User: The target is a double zinc ribbon from Planctomycetota: MLTIGTCRLCGAGPLGLRRCGVCRRVVVLCDECDAAWPTADTGVRPTYSIEGDMPCPGCRASLVSDGSGWATRDEALEASWDIPMDGLREVPANDPAPPLRGN

The starting nanobody, numbered sequentially along its chain: QVQLQESGGGSVQAGGSLKLSCAASGRTSSIIEIGWFRQAPGQDREFVATIFFLGVAFYADSVKGRFTISRDNAKNTGYLQMNSLKPEDTAVYYCAARPLRSETPSRYYAYWGQGTQVTVSS

Predicted starting complex, target first:
């Protein structure tokens, strides 16, 4: 996944570029604590759900539903906000977003 | 691997205050989030508040403005300051912790305390 840095909420998670499957926005999602932001400005209060359904900051659809995923470099280039492309690092996604339902 | 122990529960009259503590021991460097939940008799467990490692907090609507969650990372301890207590706040309060995904590949709270009783009388 493409990352812009380390999460300021949990102090551990990579902040990944996430494409919403419904509204198709590229947003920022922490791959550790599931907090999300509409842009790289993580100083604003994030969208967060303790239920783990990861609502999109833009449309509130789940960021782990079908059609969502970690953004490609091409999707990042087409985003509605200025992504710092030179600062992007690619890191392993440790966990394809698991189903939120308990089995 | 992580043990949580609550303290600070008790009985208080409506309008009073209590401060709960959650002491964590064991592999505490793996904890990214400490939360408080509560359960009244015959009710489902409900979320109260959570705090992330770097101090950002979230609250249930029912406690916003009355409760304050905090943590001391040096002591591995979370706190819940409860002000303007109401009889509806009467419950067993549970501390819970969410570990790093490398320890537990779950997006849920993996560690729970045994609970502390809070009783608010009118």
């Amino acid at each position: 996944m493409l990352t812009i840095g380390t999460c300021r909420l949990c102090g551990a998670g990579p902040l990944g570029l996430r494409r919403c499957g419904v509204c198709r926005r590229v947003v920022v999602l922490c791959d550790e604590c599931d907090a999300a932001w509409p842009t790289a400005d993580t100083g604003v209060r994030p969208t967060y759900s303790i239920e783990g359904d990861m609502p999109c900051p833009g449309c509130r659809a789940s960021l782990v539903s079908d059609g969502s995923g970690w953004a490609t470099r091409d999707e990042a280039l087409e985003a509605s906000w200025d992504i710092p492309m030179d600062g992007l690092r690619e890191v392993p996604a440790n966990d394809p977003a698991p189903p939120l339902r308990g089995n | 691997q992580v043990q949580l122990q609550e303290s600070g529960g008790g009985s208080v009259q409506a309008g009073g205050s209590l401060k709960l503590s959650c002491a964590a021991s064991g592999r505490t460097s793996s904890i990214i989030e400490i939360g408080w939940f509560r359960q009244a008799p015959g009710q489902d467990r409900e979320f109260v508040a959570t705090i992330f490692f770097l101090g950002v907090a979230f609250y249930a609507d029912s406690v916003k403005g009355r409760f304050t969650i905090s943590r001391d990372n040096a002591k591995n301890t979370g706190y819940l300051q409860m002000n303007s207590l109401k009889p509806e706040d009467t419950a067993v309060y549970y501390c819970a912790a969410r570990p790093l995904r490398s320890e537990t590949p779950s997006r849920y709270y993996a560690y729970w305390g045994q609970g502390t009783q809070v009783t608010v009388s009118s």

Advisor: All structures and outcomes here are model predictions, untested by experiment.

User: In CDR2, F53 rests on target C10, while L54 covers target R8, L9 and G11. Does F53L with L54G improve binding, or is it a liability?

Advisor: Neither; it's predicted to be neutral, so the start remains the incumbent, or best so far. L53 still touches C10, and both new residues make backbone hydrogen bonds to L9, as L54 did. These may offset the lost packing.

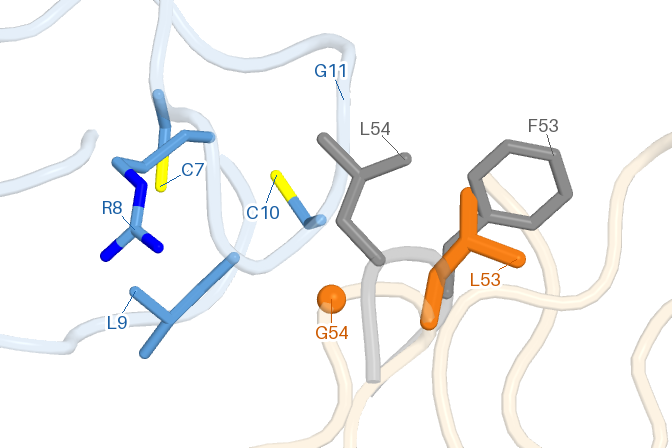
F53L and L54G by target C7 to G11, with old side chains gray, new ones orange and target residues blue. In every panel, a dashed line is a polar contact in that particular model; some don't hold up in repeat predictions, and the text doesn't count them.

User: Binder E33 hydrogen-bonds to target Y48, and binder L100 lies against target E32. What do E33R and L100F do to binding?

Advisor: Nothing notable; modelled binding holds steady, and the incumbent stays. R33 meets target Y48 and bonds to the S49 backbone, while F100 adds target A12. Losses elsewhere, including binder R101's salt bridge to target D34, may cancel the gains.

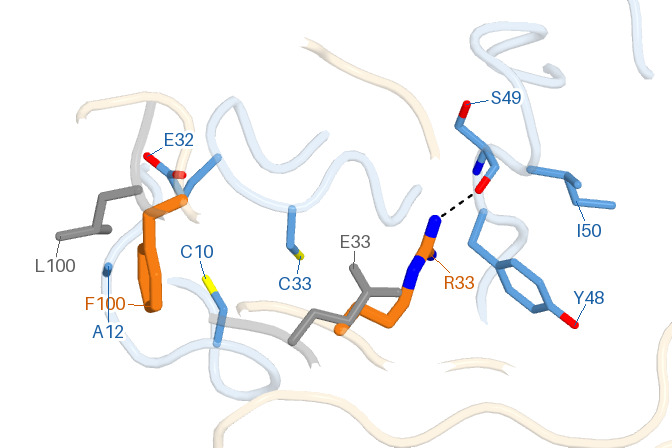
E33R and L100F with target A12, E32, Y48 and S49.

User: Binder F58 sits against target R45, P46 and Y48. True or false: F58I would outperform the incumbent.

Advisor: False, the two are predicted to tie, so F58 stays. I58 keeps only Y48, while binder F37 gains target I50. The ring's wider reach seems dispensable.

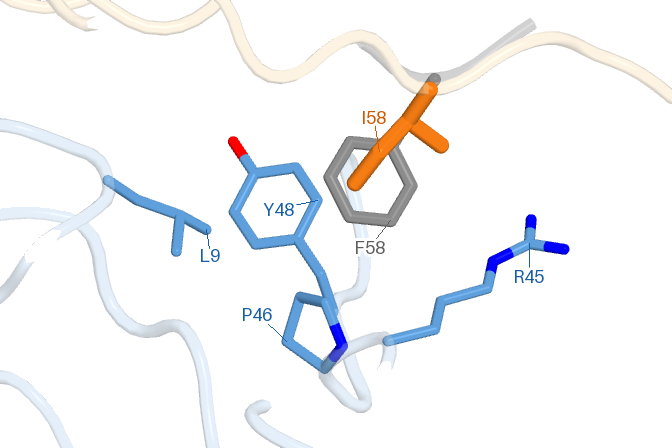
F58I beside target R45, P46 and Y48.

User: Binder L54 nestles against target R8, L9 and G11. Does L54W help or hurt?

Advisor: It hurts predicted binding badly and is dropped. No reliable bound structure emerges, so the reason is a guess: tryptophan may be too bulky where the two backbones meet.

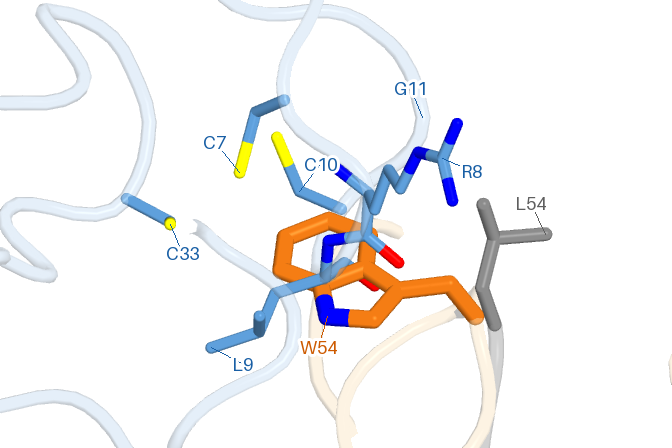
L54W overlaid on the incumbent's pose, by target C7 to G11.

User: Binder F52 touches target L9, C33 and Y48, while binder F53 and L54 cover the target's R8 to G11 loop. What do F52E, F53Y and L54E do to binding?

Advisor: They weaken predicted binding greatly and are discarded. The binder cannot be placed with confidence. Burying charges in hydrophobic contacts is a likely cost, though no single mutation can be blamed.

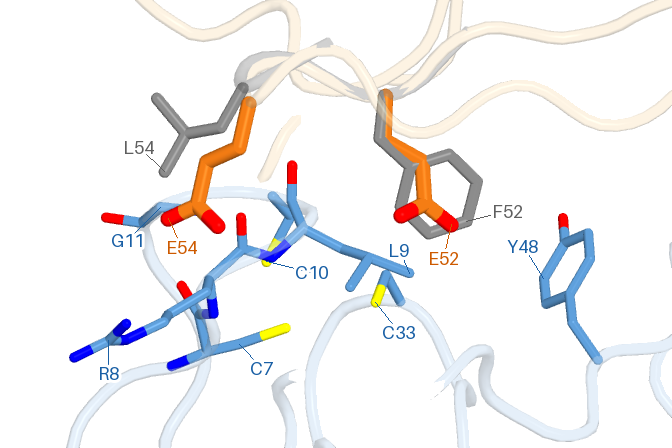
F52E and L54E overlaid on the incumbent's pose, near target L9, C33 and Y48.

User: Binder E33 and F52 both contact target Y48, and binder R101 forms salt bridges with target D31 and D34. True or false: a design with E33F, F52M and R101Y would beat the incumbent.

Advisor: False, a tie is expected, and the incumbent stays. F33 takes over the Y48 packing that M52 gives up. Y101 loses the salt bridges but keeps a backbone bond to target E32 and reaches N94 and D95, which may compensate.

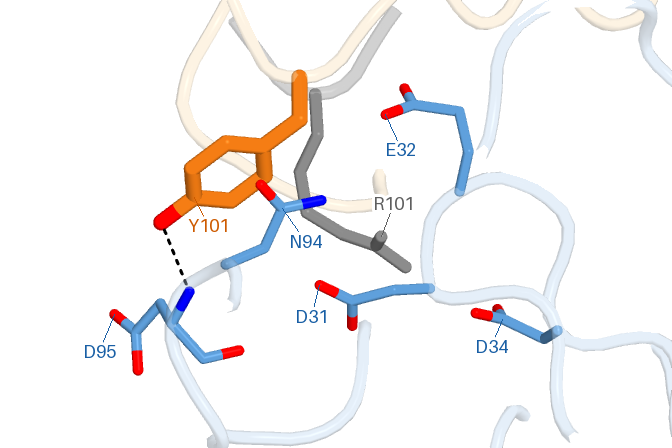
R101Y among target D31, E32, D34, N94 and D95.

User: In CDR3, Y108 leans on target L100. Does Y108R improve binding, or is it a liability?

Advisor: It improves predicted binding, giving a new incumbent. R108 only grazes target L100, R101 and G102, but binder R98 now touches target C33 and bonds to its backbone. The benefit may therefore be indirect, through how CDR3 settles.

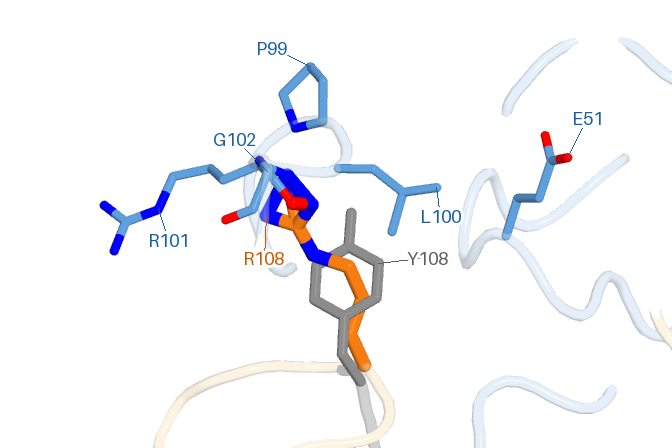
Y108R near target E51 and P99 to G102.

User: Binder T50 skims target Y48 and I50. Binder R107 pairs with target D31 and D34 and touches M54 and A97. What do T50Y and R107I do to binding?

Advisor: They weaken computed binding, so neither is kept. Y50 presses against Y48 and I50, but I107 makes no lasting contact. Losing the salt bridges probably outweighs the added packing.

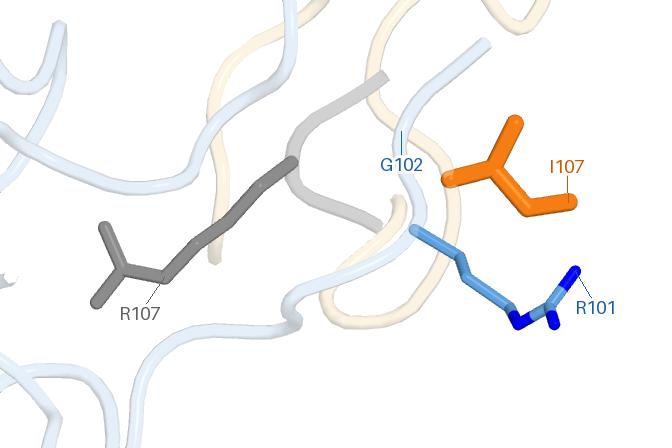
R107I near target R101 and G102, with the old binder overlaid on the new pose.

User: Binder V56 touches target L9. Binder R98 bonds to target E32, C33, D34 and Y48, and binder R101 to target D31 and E32. True or false: V56I, R98F and R101K together would outperform the incumbent.

Advisor: False, the design is predicted to underperform and is dropped. I56 keeps L9, and K101 switches its salt bridge from D31 to D34. F98 trades a polar network for packing against target I50, plausibly the main cost.

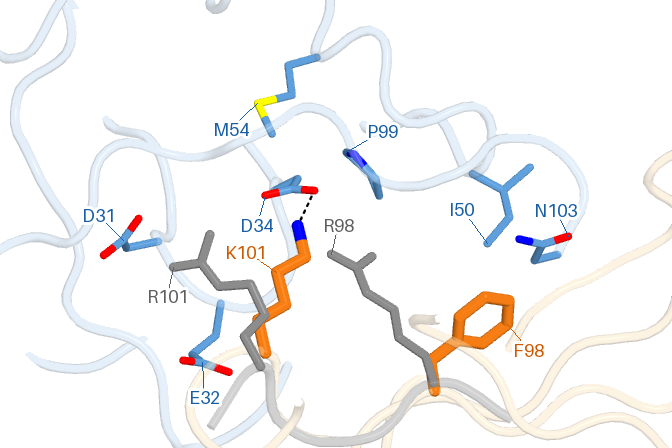
R98F and R101K with target D31, E32, D34 and I50.

User: Binder E33 bonds to target Y48, while binder S102 and S106 have no stable contacts. Are E33I, S102F and S106E an improvement or a liability?

Advisor: A predicted improvement, and all three join the incumbent. I33 just brushes target C33, and the other two remain unengaged. Framework R45 gains a salt bridge to target E51, and framework F47 meets target Y48, but other contacts vanish, leaving the cause unclear.

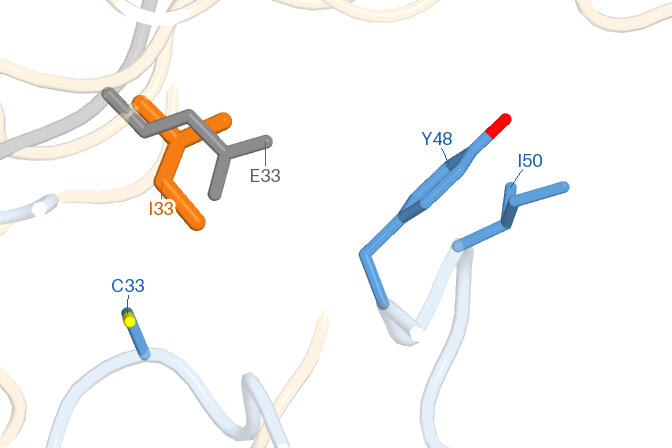
E33I beside target C33, Y48 and I50.

User: Binder F53 touches target C10, while binder S29 and A110 lack a regular partner. What do S29F, F53L and A110T do to binding?

Advisor: Predicted binding holds steady, so none is adopted. The binder shifts: T110 bonds to the backbone of target I50, L53 only skims target L9 and C10, and F29 stays free. Gains and losses seem to balance.

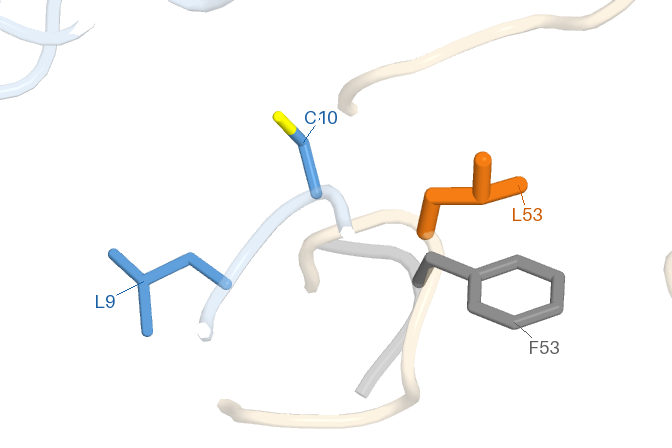
F53L beside target L9 and C10.

User: Binder L54 spans target R8 to G11, and binder R98 bonds to target E32 and D34. True or false: L54G with R98K would beat the incumbent.

Advisor: False, it's expected to bind less well and is set aside. Hydrogen bonds to the target backbone survive, but G54 loses the packing and K98 lacks the D34 salt bridge. Since L54G is tolerated alongside F53L, suspicion leans toward R98K, without proof.

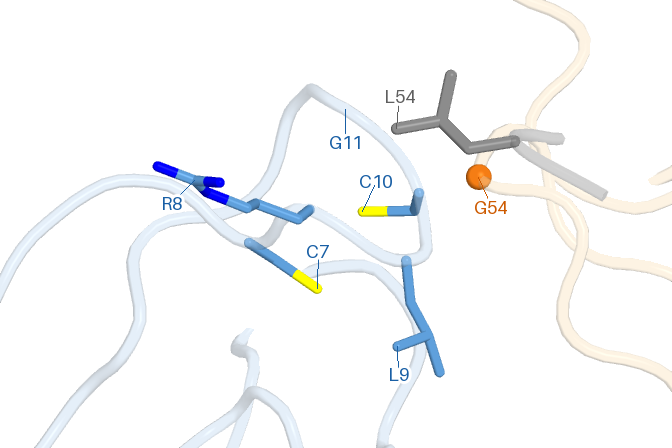
L54G against target C7 to G11.

User: Binder L100 rests on target E32. Does L100H improve binding, or is it a liability?

Advisor: It's a predicted liability, so leucine stays. H100 still touches E32, so the contacts don't explain it. A nonpolar side chain may better suit the hydrocarbon part of that glutamate.

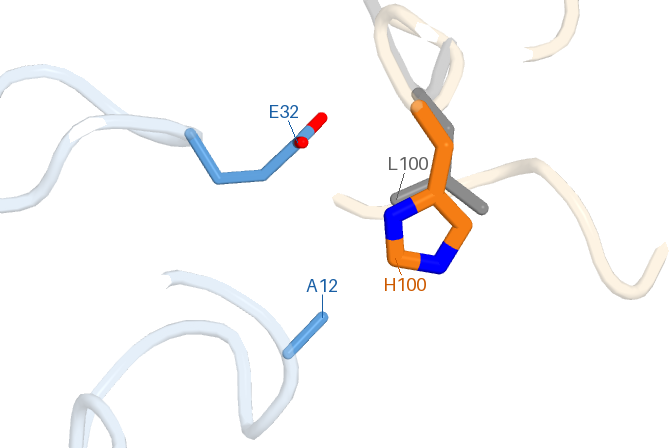
L100H beside target A12 and E32.

User: Binder L54 covers target R8 to G11, and binder R108 sits near the like-charged target R101. What do L54V and R108Y do to binding?

Advisor: They weaken modelled binding sharply and are rejected. V54 touches only target L9 and loses the backbone bond, while Y108 hardly reaches target L100. Valine's branching may disturb the backbone pairing, and undoing the favorable Y108R probably costs something too.

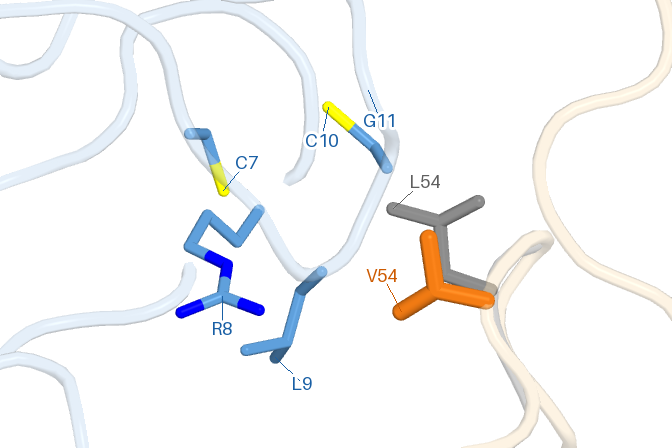
L54V against target C7 to G11.

User: In CDR1, T28 and I31 make no lasting target contact. True or false: T28S with I31L would outperform the incumbent.

Advisor: True, it's predicted to bind better and becomes the incumbent. Neither new residue engages the target, but the pose moves. Binder T50 and F52 gain target Y48, and binder F53 gains a backbone bond to target L9, while some framework contacts go. Reseating CDR2 may explain the benefit.

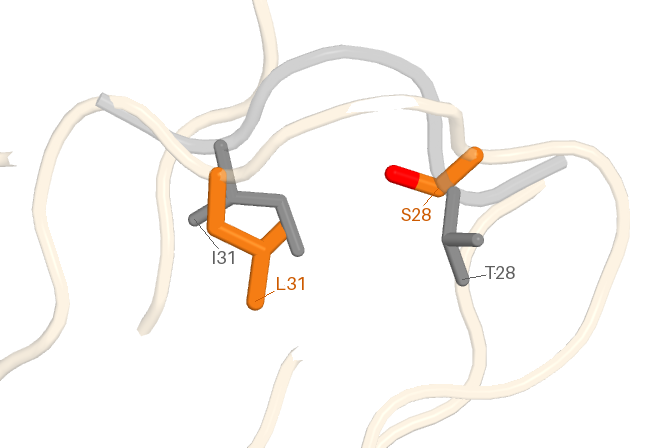
T28S and I31L, with the old binder overlaid on the new pose and no target residue near enough to draw.

User: Binder I32 touches target C10, E32 and C33, and binder L100 also meets E32. Do I32V and L100I help or hurt?

Advisor: Neither; they're computed to be neutral, and the incumbent stays. Both keep their partners, though binder W112 loses target I50. Similar hydrophobic side chains apparently do the same job.

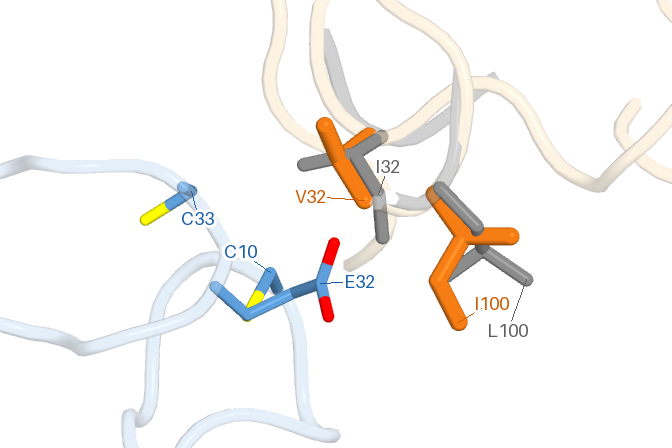
I32V and L100I with target C10, E32 and C33.

User: Which design is best overall, and what does this target want?

Advisor: The best carries T28S, I31L, E33I, S102F, S106E and Y108R. It is predicted to bind far better than the start, with a confidently modelled interface: QVQLQESGGGSVQAGGSLKLSCAASGRSSSLIIIGWFRQAPGQDREFVATIFFLGVAFYADSVKGRFTISRDNAKNTGYLQMNSLKPEDTAVYYCAARPLRFETPERRYAYWGQGTQVTVSS

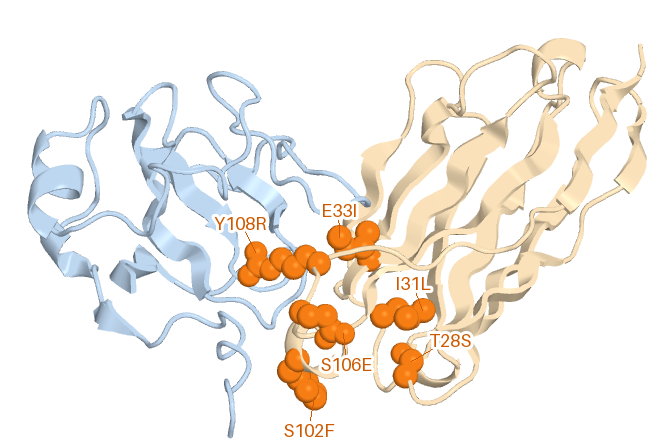
The final complex, with the target pale blue, the binder pale orange and mutated side chains as orange spheres.

The predictions favor a hydrophobic CDR2 over the target's R8 to G11 loop. Binder F52, F53, L54 and V56 supply the packing, and positions 53 and 54 bond to the backbone of target L9. Nearby, binder T50, F52 and F58 surround target Y48, while binder I33, F37, A110 and W112 gather around target I50. Nonpolar side chains at binder positions 32 and 100 suit the surface around target E32.

They also favor CDR3 arginines facing the target's acidic patch: R98 pairs with target D34, R101 with D31 and D95, and R108 with D31 and D34. Binder position 101 has some latitude, accepting tyrosine in one combination. Residues outside the interface, such as binder 28 and 31, appear to matter through the pose.

In the binder, the predictions argue against tryptophan at 54 and histidine at 100. Less certainly, because these come with other mutations, they disfavor glutamates at 52 and 54, valine at 54, and replacing the arginines at 98, 107 or 108.